The target is the Trm112p-like protein from an unclassified Phytomonas; the sequence shown may be one domain of it.

Target sequence: MRLLTHNFIACLRCEAFPLEINASEVKIIPLEFDTEFTRCMLARIEWSYFLKAYQALQAKHDIVHSGNECGSFSFPESLEAADLSDDSELLHALHYAMNMVDVKSGVLRCSACETTYEINDFIPNFVLEGGK

Starting nanobody (VHH), numbered sequentially along the chain: EVQLVESGGGLVQAGGSLRLSCAASGSSYIILAMGWYRQAPGKQRVVVASIMRAGRAKYSNSVKGRFTISRDNAKNTVYLQMNSLKPEDTAVYYCWLFTINDSEYWGQGTQVTVSS

Computed backbone of the complex, before any changes:
Amino acid sequence: MRLLTHNFIACLRCEAFPLEINASEVKIIPLEFDTEFTRCMLARIEWSYFLKAYQALQAKHDIVHSGNECGSFSFPESLEAADLSDDSELLHALHYAMNMVDVKSGVLRCSACETTYEINDFIPNFVLEGGK
Amino acid sequence: EVQLVESGGGLVQAGGSLRLSCAASGSSYIILAMGWYRQAPGKQRVVVASIMRAGRAKYSNSVKGRFTISRDNAKNTVYLQMNSLKPEDTAVYYCWLFTINDSEYWGQGTQVTVSS
């Protein structure tokens, strides 16, 4: 699960957002830099929730910091006046954090209803137990 | 194969309203987000509005308070209610979706023309 994707996921049972990520394995997956995609997706995510999730992964998984030169970039709390030009260091770091940081294994947990969703081989499982 | 079918575009007078619809079919994956982009003549394609499966919507500043996005998850259909239309809203409007396997898909576009 790319970290970008997490920011589009609400609980299927109670619709609470965001879900807590308990990652057991994180990978850095190389992707070609796409400035238009990155800027467009940035307009759709909840920045505060994205930043909090990214910082939690950085704290627990050394590969997030050391897996790419962008891993040490410090994001601002607000992007309102940010430079998002094609060659900006910020936009490159956003591409890294959003698109290249990928949760291979772990659990998504709803803090409201405590429903869990396993992440296996980068894909979150949204089949609810009981098939209802 | 994922297919997107857009409808509801056309010609309308300034101050008028239009409702766009887009139905998605053929997706084997959960559709996390749906939305609308627009491209005015000679300009880049820009986001108008998007909506999550859970109903959280986001709008560009230029359409806030005038446009309303909604979706029907059972039909995999997204709607854009466009009120208080201005000549500046004239564009081709593209339906968009994003899946849990990180794929995005685009519609063919529908023309919206707002006359003064």

Every structure here is modelled rather than measured, and every effect on binding is likewise computed, from how a structure prediction model rates the interface.

## Trial 1: A33F + R56L + D102Y

This trial places one substitution in each binding loop: A33F in CDR1, R56L in CDR2 and D102Y in CDR3. The triple variant ranks worse than the starting design, which remains the baseline. In the baseline, A33 touches the target's F8, R56 pairs with E46 and rests on F17, and D102 forms a salt bridge with R2 and a hydrogen bond to T5. F33 reaches R44 as well as F8, and L56 still touches F17 and E46, but without a charge to offer E46. Y102 keeps the hydrogen bond to T5 and gains L4 and F37, yet its salt bridge is gone. The whole pose also shifts, and contacts from L32 to I9, Y37 to C40 and I100 to P124 disappear. The loss of two charge pairs probably contributes, though the trial cannot apportion blame.

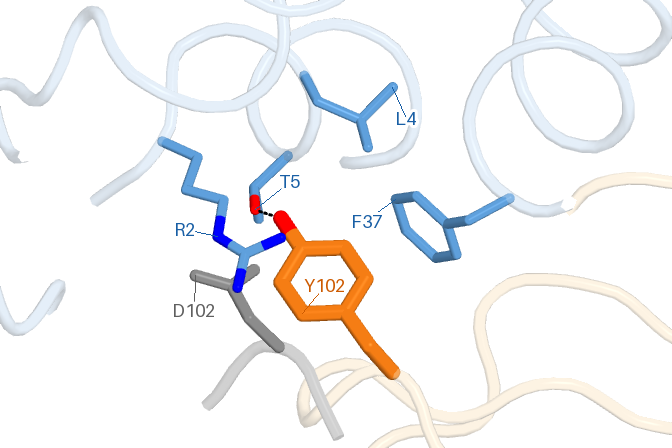
The D102Y substitution in CDR3, with the old side chain in gray, the new one in orange and the target's R2, L4, T5 and F37 in blue. Here and below, any dashes link polar atoms that lie close in one sampled model; the description keeps to bonds found in a majority of the models.

## Trial 2: S50T + R53K + A54L

All three substitutions fall in CDR2. Computed binding goes down, and the baseline stays the starting design. T50 keeps the contact that S50 makes with the target's R44. R53 only grazes L12 to begin with, and K53 finds no lasting partner at all. L54 settles against E15, where A54 makes only marginal contact with A10 and E15. Meanwhile the neighbouring M52 loses its contact with F17. One plausible reading is that a greasy leucine gains little beside the acidic E15, but the three changes are not separated.

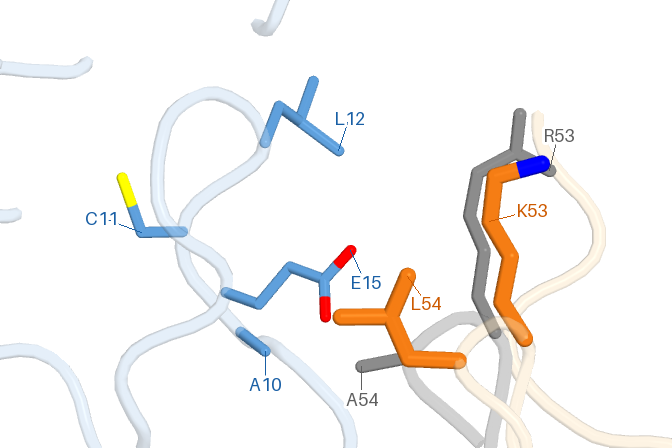
The A54L and R53K substitutions in CDR2, beside the target's A10, C11, L12 and E15.

## Trial 3: M52R

A single substitution in CDR2 exchanges the methionine at position 52 for arginine. The variant is expected to be a stronger binder, so M52R is carried forward into the baseline. M52 rests on two aromatic residues of the target, F8 and F17. R52 keeps both of these contacts and adds hydrogen bonds to N7 and to the backbone of N7 and R44. Elsewhere, Q44 gains a contact with E36, while R56 gives up F17 but keeps its partner E46. The likely benefit is that arginine's long, polar side chain adds hydrogen bonds without giving up the aromatic contacts.

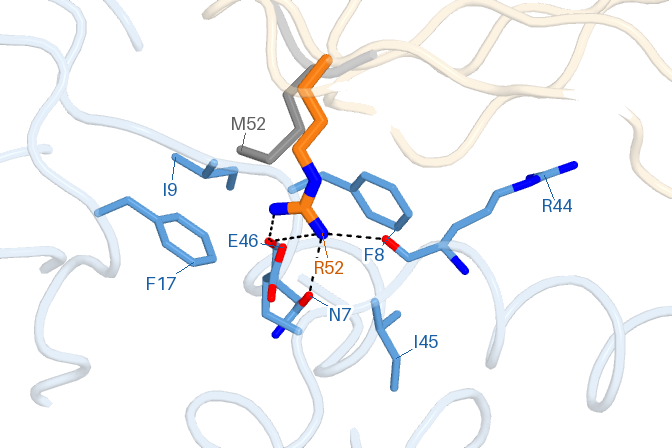
The M52R substitution in CDR2, surrounded by the target's N7, F8, I9, F17, R44, I45 and E46.

## Trial 4: R52W + F98I + I100L

Here position 52 changes again, together with two hydrophobic positions in CDR3. The modelled interaction gets far weaker, and the M52R baseline stands. W52 retains a hydrogen bond to the backbone of N7 and touches F8 and R44, but the other hydrogen bonds of R52 and its contact with F17 are lost. I98 holds on to F8 but not T5, both of which F98 touches. L100 stays on P124 and F126 and leaves I9. S50 also loses R44. The thinner set of contacts around all three positions fits the drop, but no one substitution can be singled out.

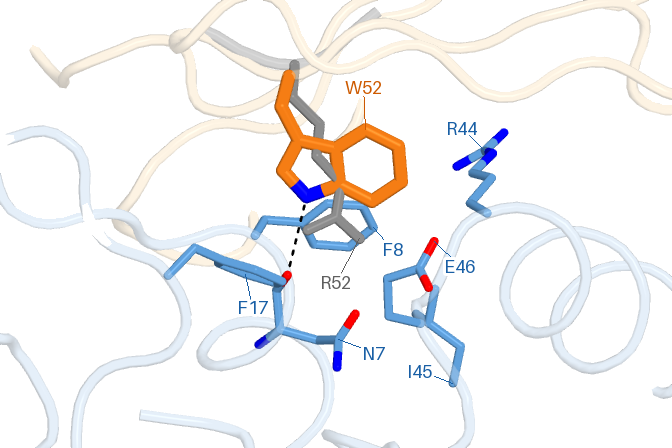
The R52W substitution in CDR2, with the target's N7, F8, F17, R44, I45 and E46.

## Trial 5: R52G

This trial changes only position 52, from arginine to glycine. The variant ranks far worse, and the baseline keeps R52. With no side chain, G52 has no steady contact with the target: the hydrogen bonds to N7 and R44 vanish, along with the contacts to F8 and F17. R56 moves onto F17, which evidently does not make up the difference, and Q44 loses E36. Because the substitution stands alone, the result is easy to read: in this background, the design appears to need a side chain at position 52.

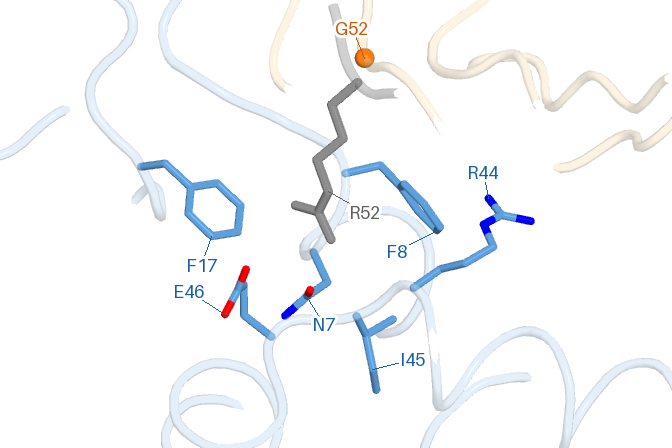
The R52G substitution in CDR2, with the target's N7, F8, F17, R44, I45 and E46.

## Trial 6: L32F + R52K + I100V

Substitutions in CDR1, CDR2 and CDR3 are combined, each fairly conservative in character. Computed binding goes down sharply, and the baseline does not change. In that baseline, L32 lies against the target's F8 and I9, R52 makes its hydrogen bonds to N7 and R44, and I100 touches I9, P124 and F126. For the variant, the model does not settle on a reliable placement, so there are no new contacts to compare. The cause therefore stays open; even the swap of one positive side chain for another at position 52 cannot be judged from this trial.

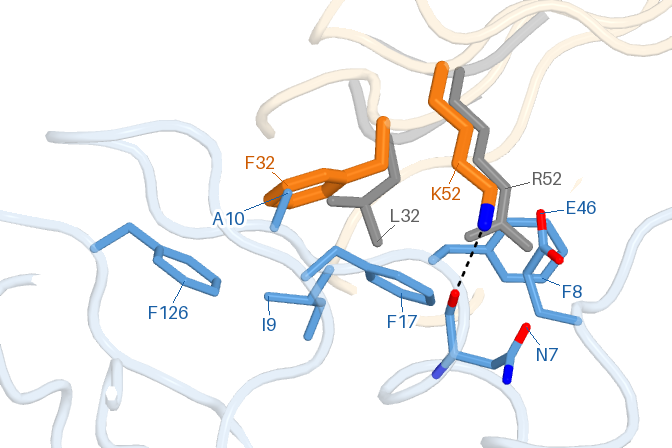
The R52K and L32F substitutions, with the target's N7, F8, I9, A10, F17, E46 and F126.

## Trial 7: A33I

One substitution in CDR1 enlarges alanine to isoleucine. The variant ranks better, and A33I joins M52R in the baseline. A33 touches only the target's F8, whereas I33 reaches both F8 and R44. The single loss is the contact between Q44 and E36. A larger hydrophobic side chain probably covers more of the target here. F33 gains the same two contacts in trial 1, but it arrives there with two other changes, so that result does not show whether phenylalanine itself is unsuitable.

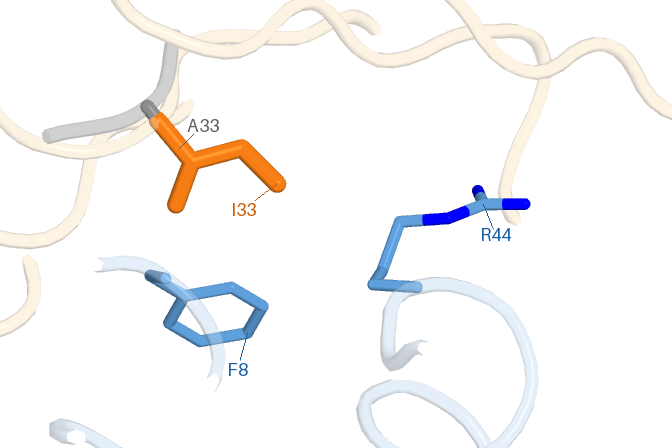
The A33I substitution in CDR1, facing the target's F8 and R44.

## Trial 8: I30P + R52M + I100L

The three loops each receive one substitution. This variant is expected to be a weaker binder, and the baseline remains M52R + A33I. I30 sits against the target's L12 and F126, while P30 only brushes F126. M52 regains F17 beside F8 but forfeits the hydrogen bonds of R52. L100 keeps P124 and F126 without I9. R56 gains F17, and D102 no longer rests against T5. Contact is reduced at both ends of the hydrophobic patch formed by L12, I9 and F126, which may account for part of the decline.

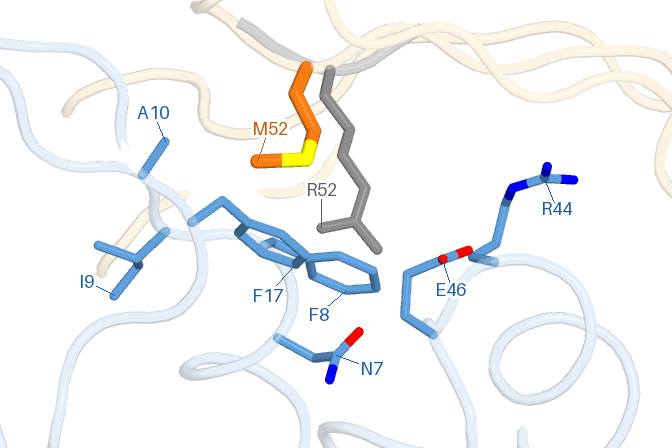
The R52M substitution in CDR2, with the target's N7, F8, I9, A10, F17, R44 and E46.

## Trial 9: R52F + A54N + W96I

Two substitutions in CDR2 accompany one in CDR3. The trio ranks worse than the baseline, which is retained. F52 touches the target's F8 and R44 but cannot replace the hydrogen bonds of R52. N54 rests on A10 and E15, a firmer hold than A54 has. W96 lies against M41, and I96 turns to R44 instead. There are other gains, including I30 on L128, V47 on C40 and a hydrogen bond from D102 to the backbone of R2, although D102 loses its packing against T5. The loss of polar partners at position 52 is one possible reason, but the contacts alone do not settle the matter.

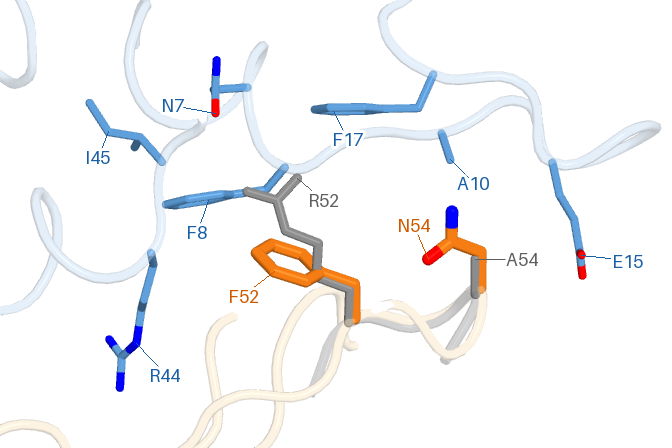
The R52F and A54N substitutions in CDR2, with the target's N7, F8, A10, E15, F17, R44 and I45.

## Trial 10: R56M + W96Y + I100D

One CDR2 position and two CDR3 positions change together. The modelled interaction gets much weaker, and the baseline is kept. M56 touches the target's F17 and E46 but loses the salt bridge that R56 makes with E46. Y96 forms a hydrogen bond to R44 and rests on it, in place of W96's contact with M41. D100 retains only F126 out of I9, P124 and F126. A charged aspartate is probably a poor match for that hydrophobic patch, although the lost salt bridge at position 56 may matter as well.

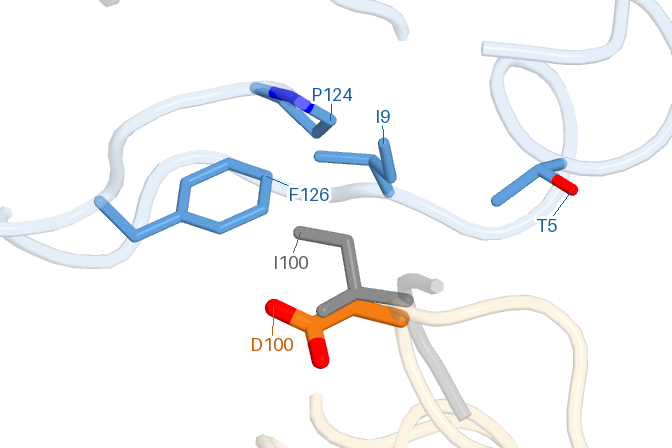
The I100D substitution in CDR3, with the target's T5, I9, P124 and F126.

## Trial 11: Y29W + A54V + F98R

The substitutions are spread over CDR1, CDR2 and CDR3. The variant is expected to be a far weaker binder, leaving the baseline untouched. Y29 and A54 contribute little at the start, with marginal contacts to the target's I123 and E15 respectively. F98 is more deeply involved, resting on T5 and F8. No dependable pose emerges for the variant, so its contacts cannot be described. Replacing an aromatic side chain with a charged one beside F8 is a reasonable suspect, but the trial does not isolate it.

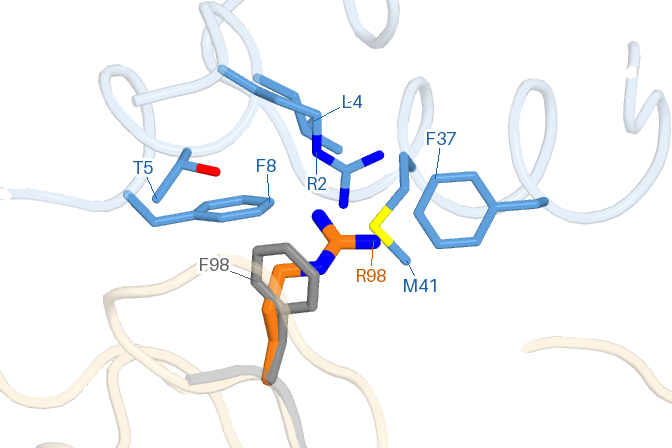
The F98R substitution in CDR3, laid onto the pose of the earlier design, with the target's R2, L4, T5, F8, F37 and M41.

## Trial 12: Y29L + R52E + D102P

Again each loop carries one substitution. Computed binding falls by a large margin, and the baseline holds. Y29 makes only a marginal contact, whereas R52 supplies hydrogen bonds to the target's N7 and R44, and D102 supplies the salt bridge to R2 and the hydrogen bond to T5. The binder's D102 also sits near an aspartate of the target that happens to share its number, a slightly unfavorable pairing of like charges. The variant again lacks a trustworthy pose. P102 cannot carry the charge that pairs with R2, which may contribute, but R52E remains an equally open question.

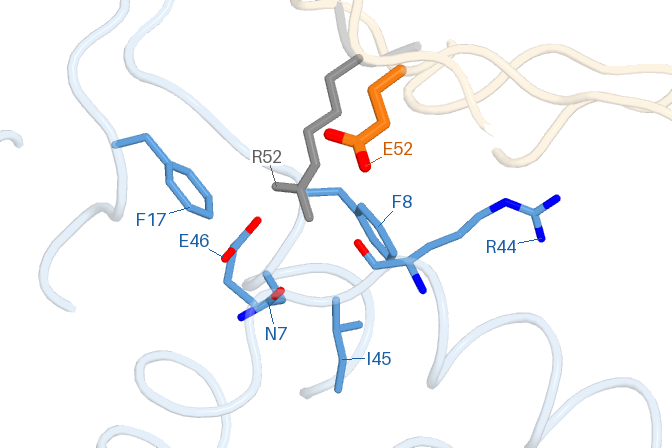
The R52E substitution in CDR2, with the target's N7, F8, F17, R44, I45 and E46.

## Trial 13: D102L

This trial changes position 102 in CDR3 by itself, from aspartate to leucine. The variant ranks far worse, and the baseline keeps D102. L102 still rests on the target's R2, but the salt bridge to R2 and the hydrogen bond to T5 are both gone. In CDR1, L32 loses I9 and I33 loses F8. Leucine is close to aspartate in size but has no charge, so the likeliest explanation is the lost pairing with R2. Relief from the nearby like charge of the target's own D102 is evidently not enough to compensate.

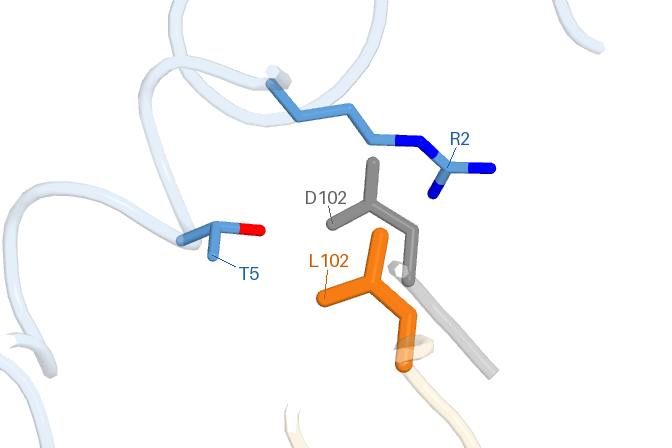
The D102L substitution in CDR3, next to the target's R2 and T5.

## Trial 14: I30L + F98Y + D102E

One CDR1 substitution joins two in CDR3, all of them close in character to the residues they replace. The modelled interaction gets stronger, and all three are carried forward. L30 keeps the contacts of I30 with the target's L12 and F126. Y98 stays on T5 and F8 and adds a hydrogen bond to T5. E102 preserves the salt bridge to R2 and the hydrogen bond to T5, and adds a hydrogen bond to the backbone of R2; the like charge of the target's D102 is still nearby. R52 also regains F17. The gain plausibly comes from added polar contacts with the aromatic ring and the negative charge both retained, but the trial does not divide the credit.

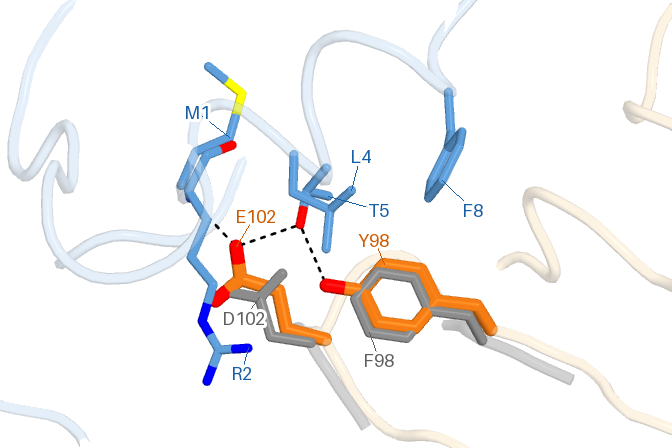
The D102E and F98Y substitutions in CDR3, with the target's M1, R2, L4, T5 and F8.

## Trial 15: R52E

Position 52 is changed alone to glutamate, now in the background of L30, Y98 and E102. The variant ranks about level with the baseline, which is left as it is. E52 touches only the target's F8, so the hydrogen bonds to N7 and R44 and the contact with F17 are lost. R56 picks up F17, while K58 loses its hydrogen bond to the backbone of I45. On contacts alone a decline would seem natural, and they do not explain why none is predicted.

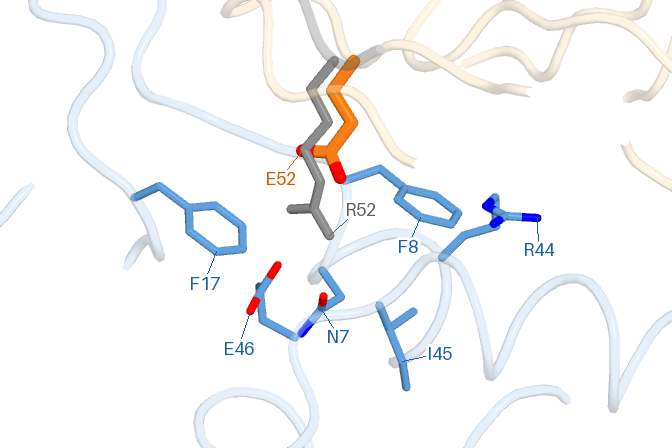
The R52E substitution in CDR2, in the later background, with the target's N7, F8, F17, R44, I45 and E46.

## Trial 16: L30I + R53I + Y98R

This trial returns position 30 to isoleucine and changes one residue each in CDR2 and CDR3. The variant is expected to be a much weaker binder, and the baseline stays put. I30 keeps the target's F126 but not L12, and I53 is as peripheral as R53. R98 retains F8, loses both contacts with T5 and lies near the like-charged R2. Further off, K58 loses its salt bridge with E46, W96 leaves M41 and I100 leaves I9, while E104 gains a salt bridge with R44. Charge repulsion between R98 and R2 probably plays a part, with the other two changes as possible contributors.

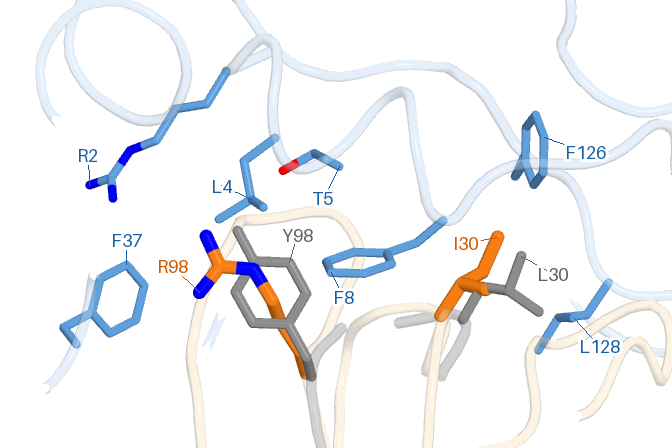
The Y98R and L30I substitutions, with the target's R2, L4, T5, F8, F37, F126 and L128.

## Trial 17: R52M

A lone substitution restores the starting design's methionine at position 52. Computed binding is essentially unchanged, and R52 stays in the baseline. M52 keeps the target's F8 and F17 but has none of the hydrogen bonds to N7 and R44. R56 gains F17, the backbone of K58 forms a hydrogen bond to R44, and I33 loses its contact with R44. These small exchanges may roughly cancel. In any case, the advantage of arginine over methionine seen in trial 3 does not reappear in this background.

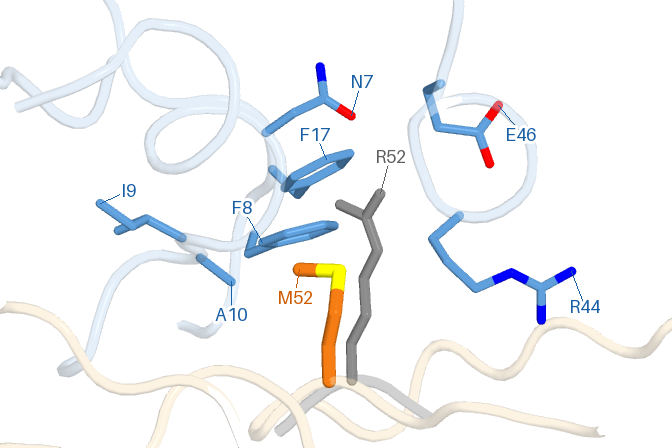
The R52M substitution in CDR2, with the target's N7, F8, I9, A10, F17, R44 and E46.

## Trial 18: I100L

The substitution is a single one in CDR3, from isoleucine to leucine. The two designs rank about equally, so I100 is kept. L100 remains on the target's P124 and F126 and loses only I9. Since both side chains are hydrophobic and of the same size, a small effect is unsurprising.

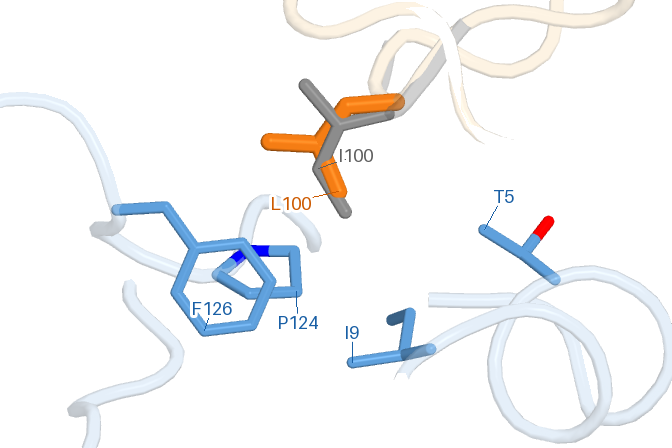
The I100L substitution in CDR3, with the target's T5, I9, P124 and F126.

## The best design

The best design overall is the baseline set in trial 14, which combines I30L + A33I + M52R + F98Y + D102E. It is predicted to bind far better than the starting nanobody.

Final sequence: EVQLVESGGGLVQAGGSLRLSCAASGSSYLILIMGWYRQAPGKQRVVVASIRRAGRAKYSNSVKGRFTISRDNAKNTVYLQMNSLKPEDTAVYYCWLYTINESEYWGQGTQVTVSS

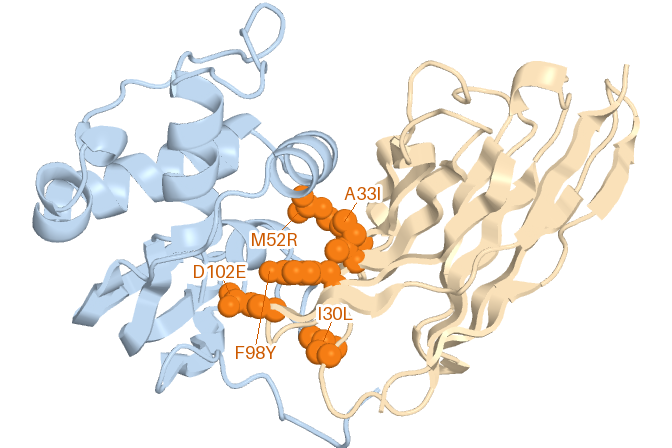
The whole modelled complex, with the target in pale blue, the binder in pale orange and the side chains that differ from the start as orange spheres.

## What this target wants from a binder

The predictions favor a negative charge at position 102, facing the target's R2 and T5. Leucine alone there is strongly unfavorable, tyrosine and proline appear only in losing combinations, and glutamate belongs to a winning one. At position 98, beside T5 and F8, they favor an aromatic side chain, with tyrosine's extra hydrogen bond a possible bonus; isoleucine and arginine occur only in variants that fall far behind.

Position 33 favors a mid-sized hydrophobic side chain against F8 and R44, as isoleucine shows on its own. Position 100 suits isoleucine or leucine near P124 and F126, and an acidic residue there looks unwise. Position 30 touches the same hydrophobic region and accepts leucine, while proline makes less contact.

Position 52 depends on its background. Arginine improves on methionine early and glycine is costly, yet glutamate and methionine later match arginine. A side chain there seems worth keeping, but its hydrogen bonds are not indispensable. R56 is best left to pair with E46, since both of its replacements occur in losing combinations, though neither is tested alone. K58 also pairs with E46 and is never varied, so its importance is only suggested.